The target was an SDR family NAD(P)-dependent oxidoreductase from Mycobacterium.

Target sequence: MKGVCVITGGVGGMGFATASIVGREQFVVVSDISEQRLASGVAELRRQGIDCEGVVCDITDSDSASRLIGESNQHGTVTSVVHTAGVSPSMGDAERASCA

Starting minibinder: SLLPFAPDSDRELPIFGNGFIIVFPLKEGNVPDALKALKALPEIRKESKKVIKKVKTKEELKKAIEDIAKEILKENGIDADVRVDFFPDAYSNN

Folding the sequences together gives this model.
Amino acid sequence: MKGVCVITGGVGGMGFATASIVGREQFVVVSDISEQRLASGVAELRRQGIDCEGVVCDITDSDSASRLIGESNQHGTVTSVVHTAGVSPSMGDAERASCA
Amino acid sequence: SLLPFAPDSDRELPIFGNGFIIVFPLKEGNVPDALKALKALPEIRKESKKVIKKVKTKEELKKAIEDIAKEILKENGIDADVRVDFFPDAYSNN
């Protein structure tokens, strides 16, 4: 049975790179709030031979998080969750969601 | 190792780095724990931000974030392994 890795924090640079590496061994679900970035990232990952799906998700929204896991579980057993994040004092205030 | 980019740790990264990942390895079939981990991320990020300014090394940052994440998950009923890895700069340019 193929495991599933759920990657949050976007399908941009860090999320895309993580998906490219993990996707060599597992099915990957990538999530991003931007539908456009997801469509582009998934297409490129699939061109590289990665079994993956994109799910639009705002991790600060509890219902959105629930849908992400539910959708991911359709592809197999979720064996890991990976969150990619930038680390910078100036970035923290710009990227912090309203969830706090 | 689930994530092969972790072996590139011999390269000196900036103290704060441009990015890191938080990994929650899950036992097979434990969907509730996956959901709890996702729902805890905003609080984990909020508390982690407070310590980023105080730590001096990536090793201190890694341990601090791992401890914060484990504590918050434990308060929410999960005793989960948490691993923080630093992301090489090659993929972090925006």

No affinity was measured, and all structures and outcomes described here are predictions.

The first design, Leu2Gln, was predicted to do little to binding. Neither side chain made steady contact with the target from this binder loop, although the pose shifted. The starting design remained the parent sequence, the best so far and the basis for the next swap.

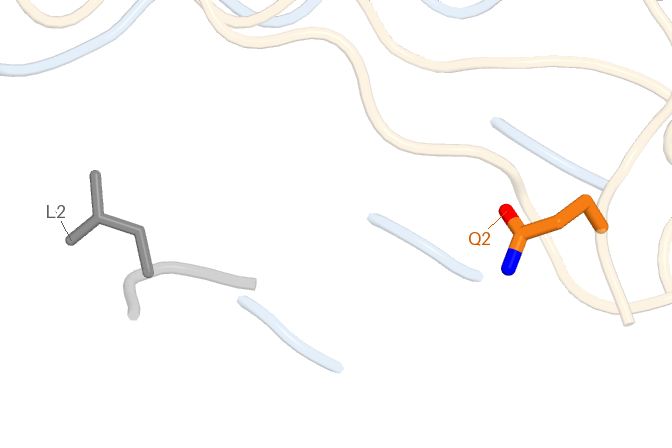
Leu2Gln, with the old binder laid onto the new pose: the old side chain is gray and the new one orange, while target residues, blue in close-ups, are too distant to appear. Each close-up shows one of several predicted models, with close polar atoms joined by dashes; some don't hold up in repeat predictions, and the text doesn't count them.

For Gly19Gln, predicted affinity was similar to that of the parent sequence. This glycine in the binder's interface strand had only grazed the target. Glutamine packed against target Met14 and Gly86, but the added contact brought no evident benefit.

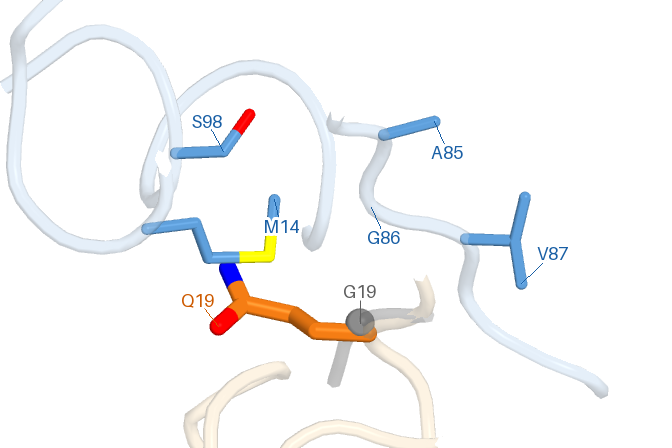
Gly19Gln beside target Met14, Ala85, Gly86 and Val87.

Gly17Leu+Pro25Arg+Phe87Gly rendered the modelled binder far less sticky. Binder Phe87 had rested on target Met14 and Ala17, while Gly17 and Pro25 made only glancing contact. The variant could not be placed reliably. Losing the aromatic ring may have mattered, but the swaps could not be judged separately.

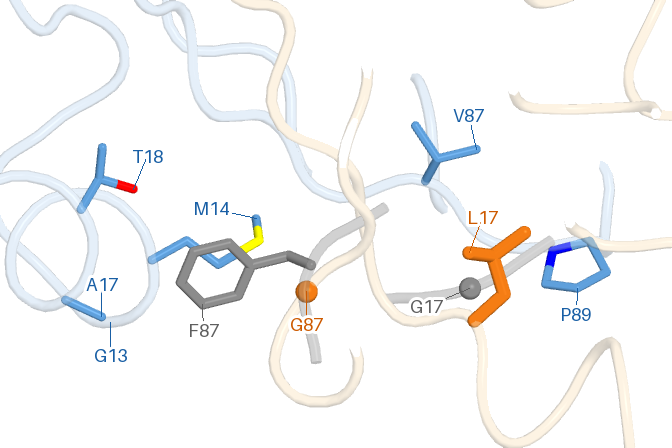
Phe87Gly and Gly17Leu with target Met14, Ala17 and Val87.

With Gly19Arg, the binder was predicted to perform like the parent sequence. Arginine reached target Met14, as glutamine had, suggesting that this position had room for a long side chain but little use for one.

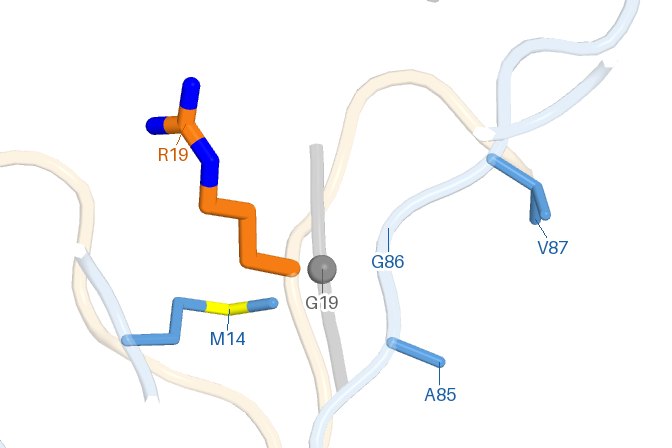
Gly19Arg near target Met14, Ala85, Gly86 and Val87.

Ile22Ser was predicted to reduce binding. Binder Ile22 had made a backbone hydrogen bond with target His83, and the variant had no dependable pose. Serine has the same backbone groups, so the loss may reflect the tendency of a β-branched side chain such as isoleucine to hold a strand extended.

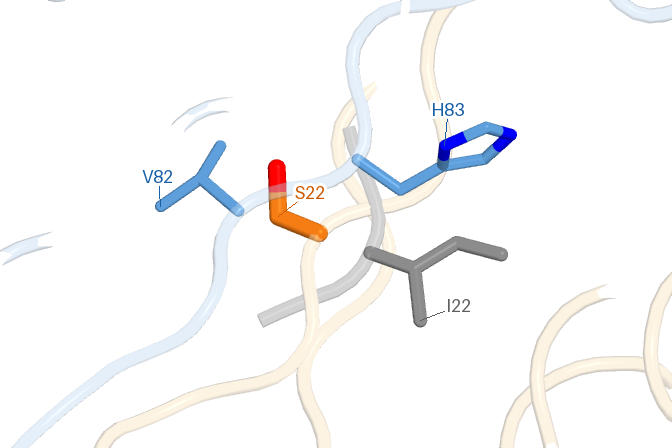
Ile22Ser beside target Val82 and His83.

For Phe5Ser+Gly17Phe+Leu35Phe, computed affinity was lower. Leu35, on the binder's helix, had nestled against Ala65, Ser66 and Ile69 of a target helix, whereas the two loop residues only brushed the target. A rigid ring might fit that patch poorly, but the uncertain pose and accompanying swaps left the cause open.

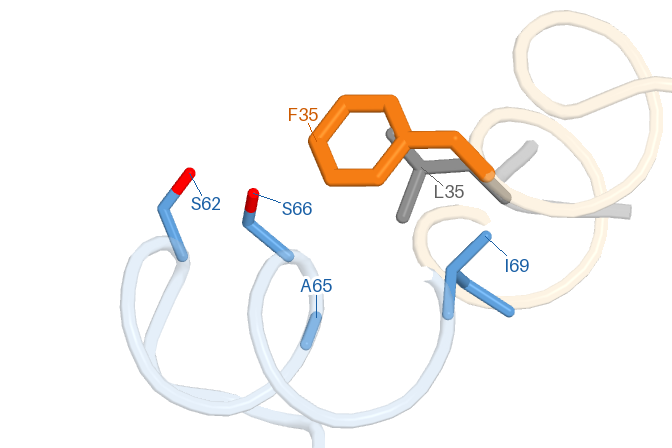
Leu35Phe facing target Ser62, Ala65, Ser66 and Ile69.

Phe87Tyr left the modelled binder about as sticky as before. The hydroxyl-bearing ring kept this loop's contact with target Met14 but no longer packed against Ala17. In the shifted pose, binder Ile52 also parted from target Val87, apparently at little cost.

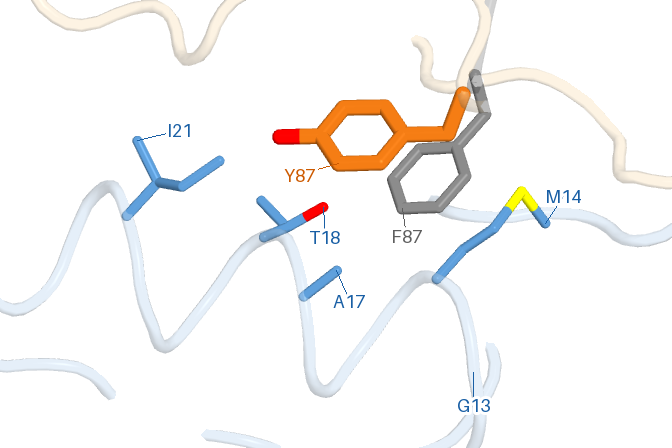
Phe87Tyr near target Met14, Ala17 and Thr18.

Val31Met roughly matched the parent sequence in predicted performance. Valine, on the binder's helix, had scarcely reached target Ile69 and Asn73, and the longer methionine packed against both as the pose shifted. The contacts did not explain why this earned nothing.

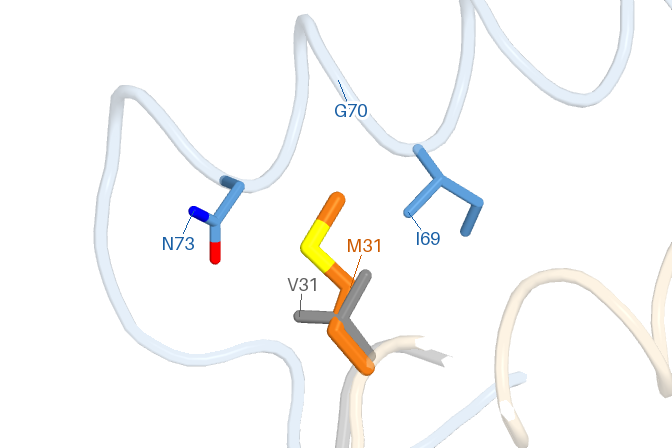
Val31Met beside target Ile69, Gly70 and Asn73.

The prediction for Ile21Tyr+Ile22Tyr+Phe24Ala was reduced binding. These binder strand residues had lain along a target strand, with Ile21 against Val82 and Thr84, Ile22 bonded to the His83 backbone, and Phe24 both bonded to and packed against Val81. No trustworthy pose emerged, perhaps because redistributing so much bulk disturbed the pairing.

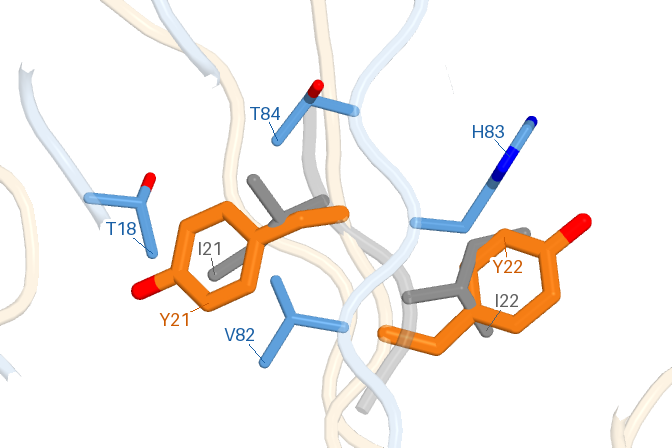
Ile21Tyr and Ile22Tyr with target Val82, His83 and Thr84.

The Phe87Ile variant had an expected affinity similar to that of the parent sequence. Isoleucine gave up the packing against target Met14 and Ala17 and merely skimmed Thr18. An aromatic ring therefore seemed dispensable here, at least when another hydrophobic side chain replaced it.

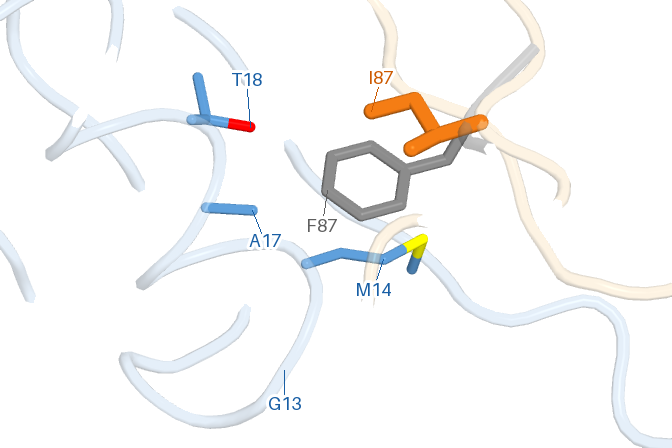
Phe87Ile near target Met14, Ala17 and Thr18.

Leu26Lys made the binder less sticky in the prediction. Binder Leu26 had hydrogen-bonded to the backbone of target Thr79 and packed against Thr79 and Ser80. The variant's placement was uncertain. A charged group is costly to shield from water, which may have loosened this end of the strand.

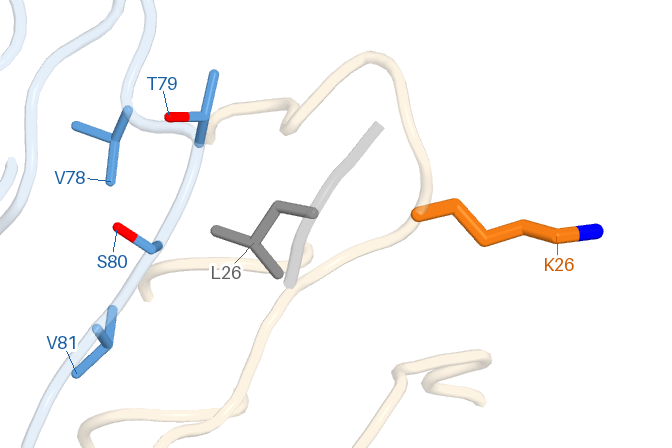
Leu26Lys beside target Val78, Thr79, Ser80 and Val81.

Arg45Lys+Lys49Pro+Ile52Asp was computed to underperform the parent sequence by a wide margin. In the binder's helix, Arg45 had lightly touched target His83, Lys49 had no steady partner, and Ile52 had leaned on target Val87. No reliable complex resulted. Proline could have broken the helix, and aspartate would suit a valine neighbour poorly, but neither was tested alone.

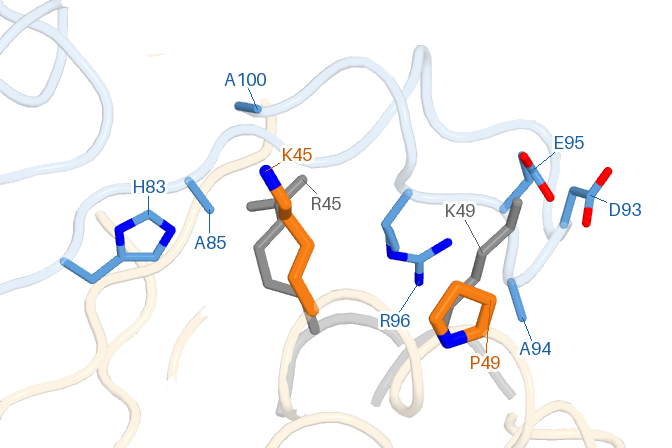
Arg45Lys and Lys49Pro with target residues including His83, Ala85 and Glu95.

Gly19Asn+Val23Ala+Phe24Gln was expected to weaken binding. Binder Val23 and Phe24 had covered target Val82 and Val81, respectively, and the variant could not be positioned with confidence. Since position 19 had tolerated other polar residues, lost nonpolar packing along the strand was the likelier explanation.

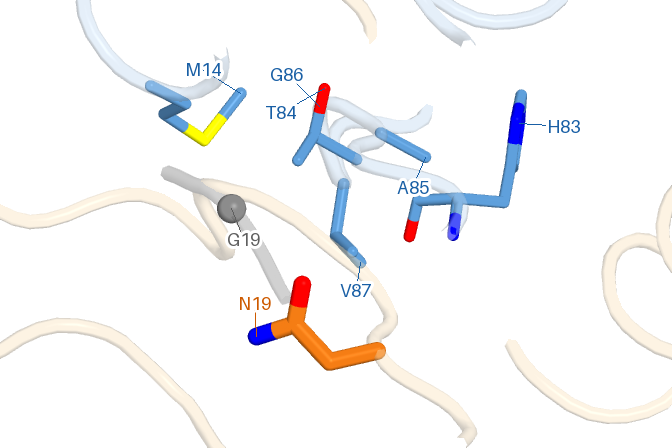
Gly19Asn, with the variant laid onto the earlier design's pose, near target Met14, Ala85, Gly86 and Val87.

For Phe24Tyr, predicted affinity fell below that of the parent sequence. Adding just a hydroxyl to the ring that had packed against target Val81 left the pose unresolved. The ring may occupy a snug, nonpolar space with no partner for a polar group.

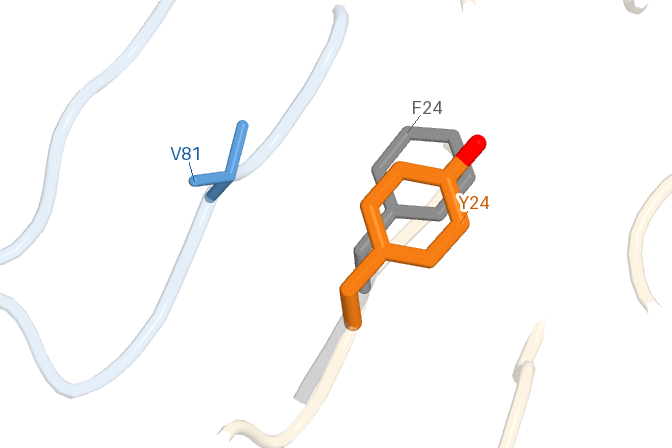
Phe24Tyr beside target Val81.

Phe20Ala rendered the modelled binder less sticky. Alanine kept the strand's backbone hydrogen bond to target Ala85 but lost the ring's packing against Ala85 and Val87. Binder Ile21 also slipped off target Thr84. Backbone pairing thus appeared to need support from side chains.

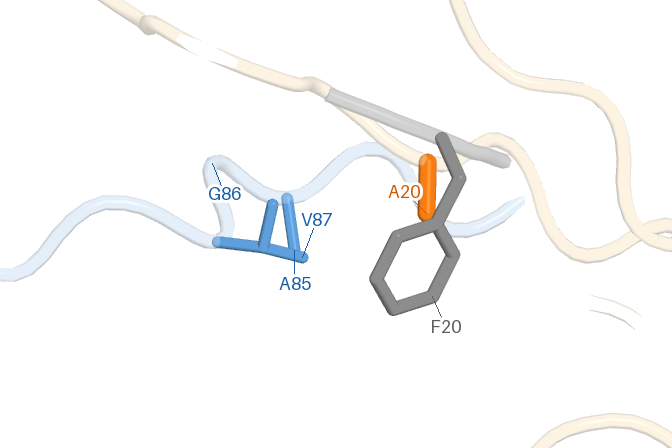
Phe20Ala with target Ala85, Gly86 and Val87.

Val23Thr+Gly29Pro+Ala37Val was predicted to outperform the parent sequence by a wide margin. In the binder's strand, threonine kept valine's branched shape and its contact with target Val82. In the following loop, proline packed against target Thr77 and Thr79, where glycine had only grazed Thr77. In the helix, valine reached target Val81, whereas alanine had no steady contact.

The pose shifted, and binder Ile21, Leu26 and Leu38 lost their packing against target Val82, Ser80 and Val81, respectively. A stiffer loop and a fuller hydrophobic helix face may have outweighed those losses, although no single swap could be credited. All three were carried into the new parent sequence.

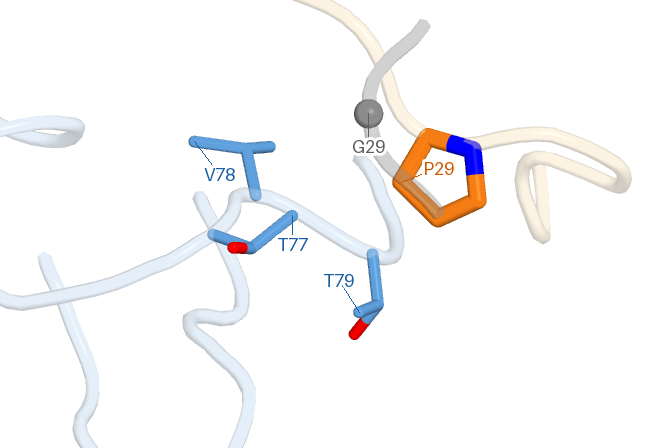
Gly29Pro beside target Thr77, Val78 and Thr79.

Phe16Trp+Ile22Asp+Val37Ser was predicted to reduce binding greatly. Binder loop residue Phe16 had rested on target Pro89, Ile22 had paired with target His83, and Val37 had covered target Val81. The variant had no credible pose. Aspartate is a poor strand former and serine offers little nonpolar surface, so either could have contributed, as could the bulkier tryptophan.

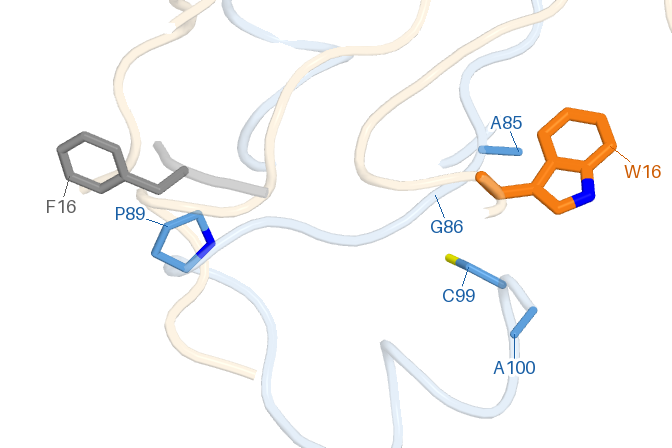
Phe16Trp, with the variant laid onto the earlier design's pose, near target Ala85, Gly86 and Pro89.

For Ala6Ile+Ile22Thr+Arg45Ile, computed affinity was similar, and the parent sequence was retained. Binder position 6 still lacked steady contact. Ile45 packed against target His83, which arginine had only brushed, while binder Lys39 lost its packing against target Ser62. Thr22 preserved the backbone bond to His83, consistent with a preference for β-branching there, although the other swaps could have masked a cost.

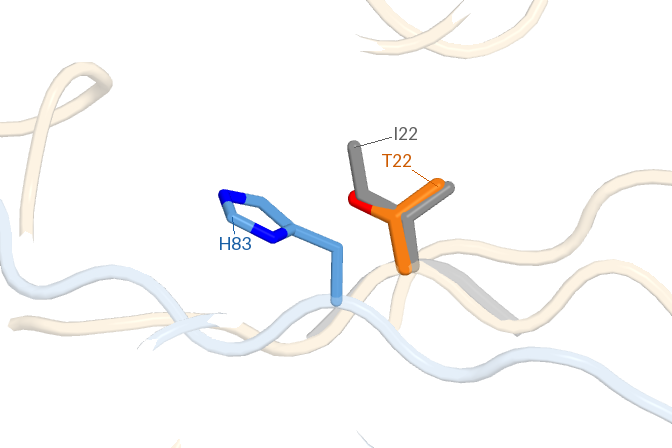
Ile22Thr beside target His83.

Pro25Leu made the modelled binder stickier and was carried forward. Leucine, like proline, made only slight contact with target Thr79 and Ser80, so local packing did not explain the gain. The pose shifted, however, and binder Arg45 settled against target His83. Removing proline's backbone restriction may have let the strand sit more comfortably.

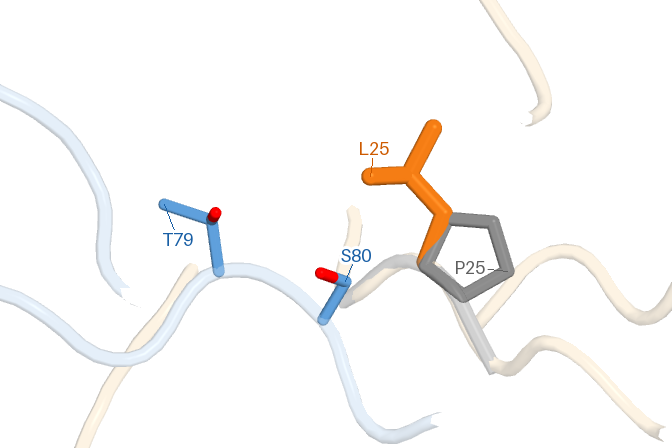
Pro25Leu near target Thr79 and Ser80.

The best design overall thus carried Val23Thr+Pro25Leu+Gly29Pro+Ala37Val. It had a confidently modelled interface and was predicted to bind far better than the starting minibinder.

Final sequence: SLLPFAPDSDRELPIFGNGFIITFLLKEPNVPDALKVLKALPEIRKESKKVIKKVKTKEELKKAIEDIAKEILKENGIDADVRVDFFPDAYSNN

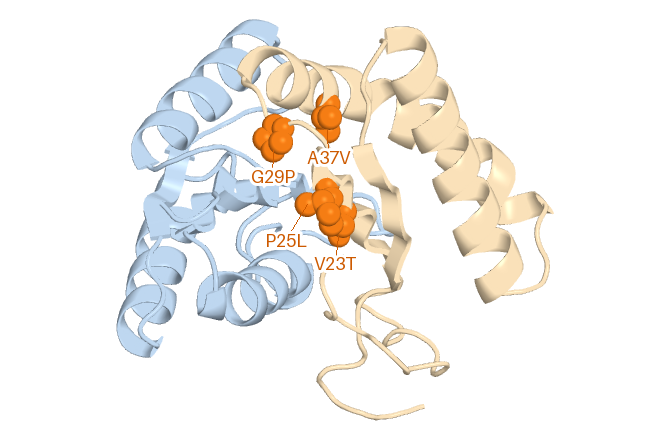
The final complex, with the target pale blue, the binder pale orange and the side chains that differ from the start shown as orange spheres.

The predictions favored a binder that paired with the target's strand, using the backbones of Asn18, Phe20, Ile22, Phe24 and Leu26 to meet target Val87, Ala85, His83, Val81 and Thr79. Along this stretch they preferred phenylalanine at binder positions 20 and 24, a β-branched residue at 22, and leucine at 25 and 26. The binder's helix supplied a second, largely hydrophobic surface, with Leu35 and Leu38 against target Ala65 and Ile69, Val37 against Val81, and Leu41 against Ile59 and His83, while Lys39 hydrogen-bonded to target Ser62. Binder Thr23, Pro29 and Val37 were favored as a group.

Extra contact at binder positions 19 and 31 brought no predicted gain, and position 87 accepted other bulky side chains. The predictions argued against trimming Phe20, adding a hydroxyl to Phe24, placing serine at 22, proline at 25 or lysine at 26, and, less certainly, putting proline or aspartate into the helix at 49 and 52.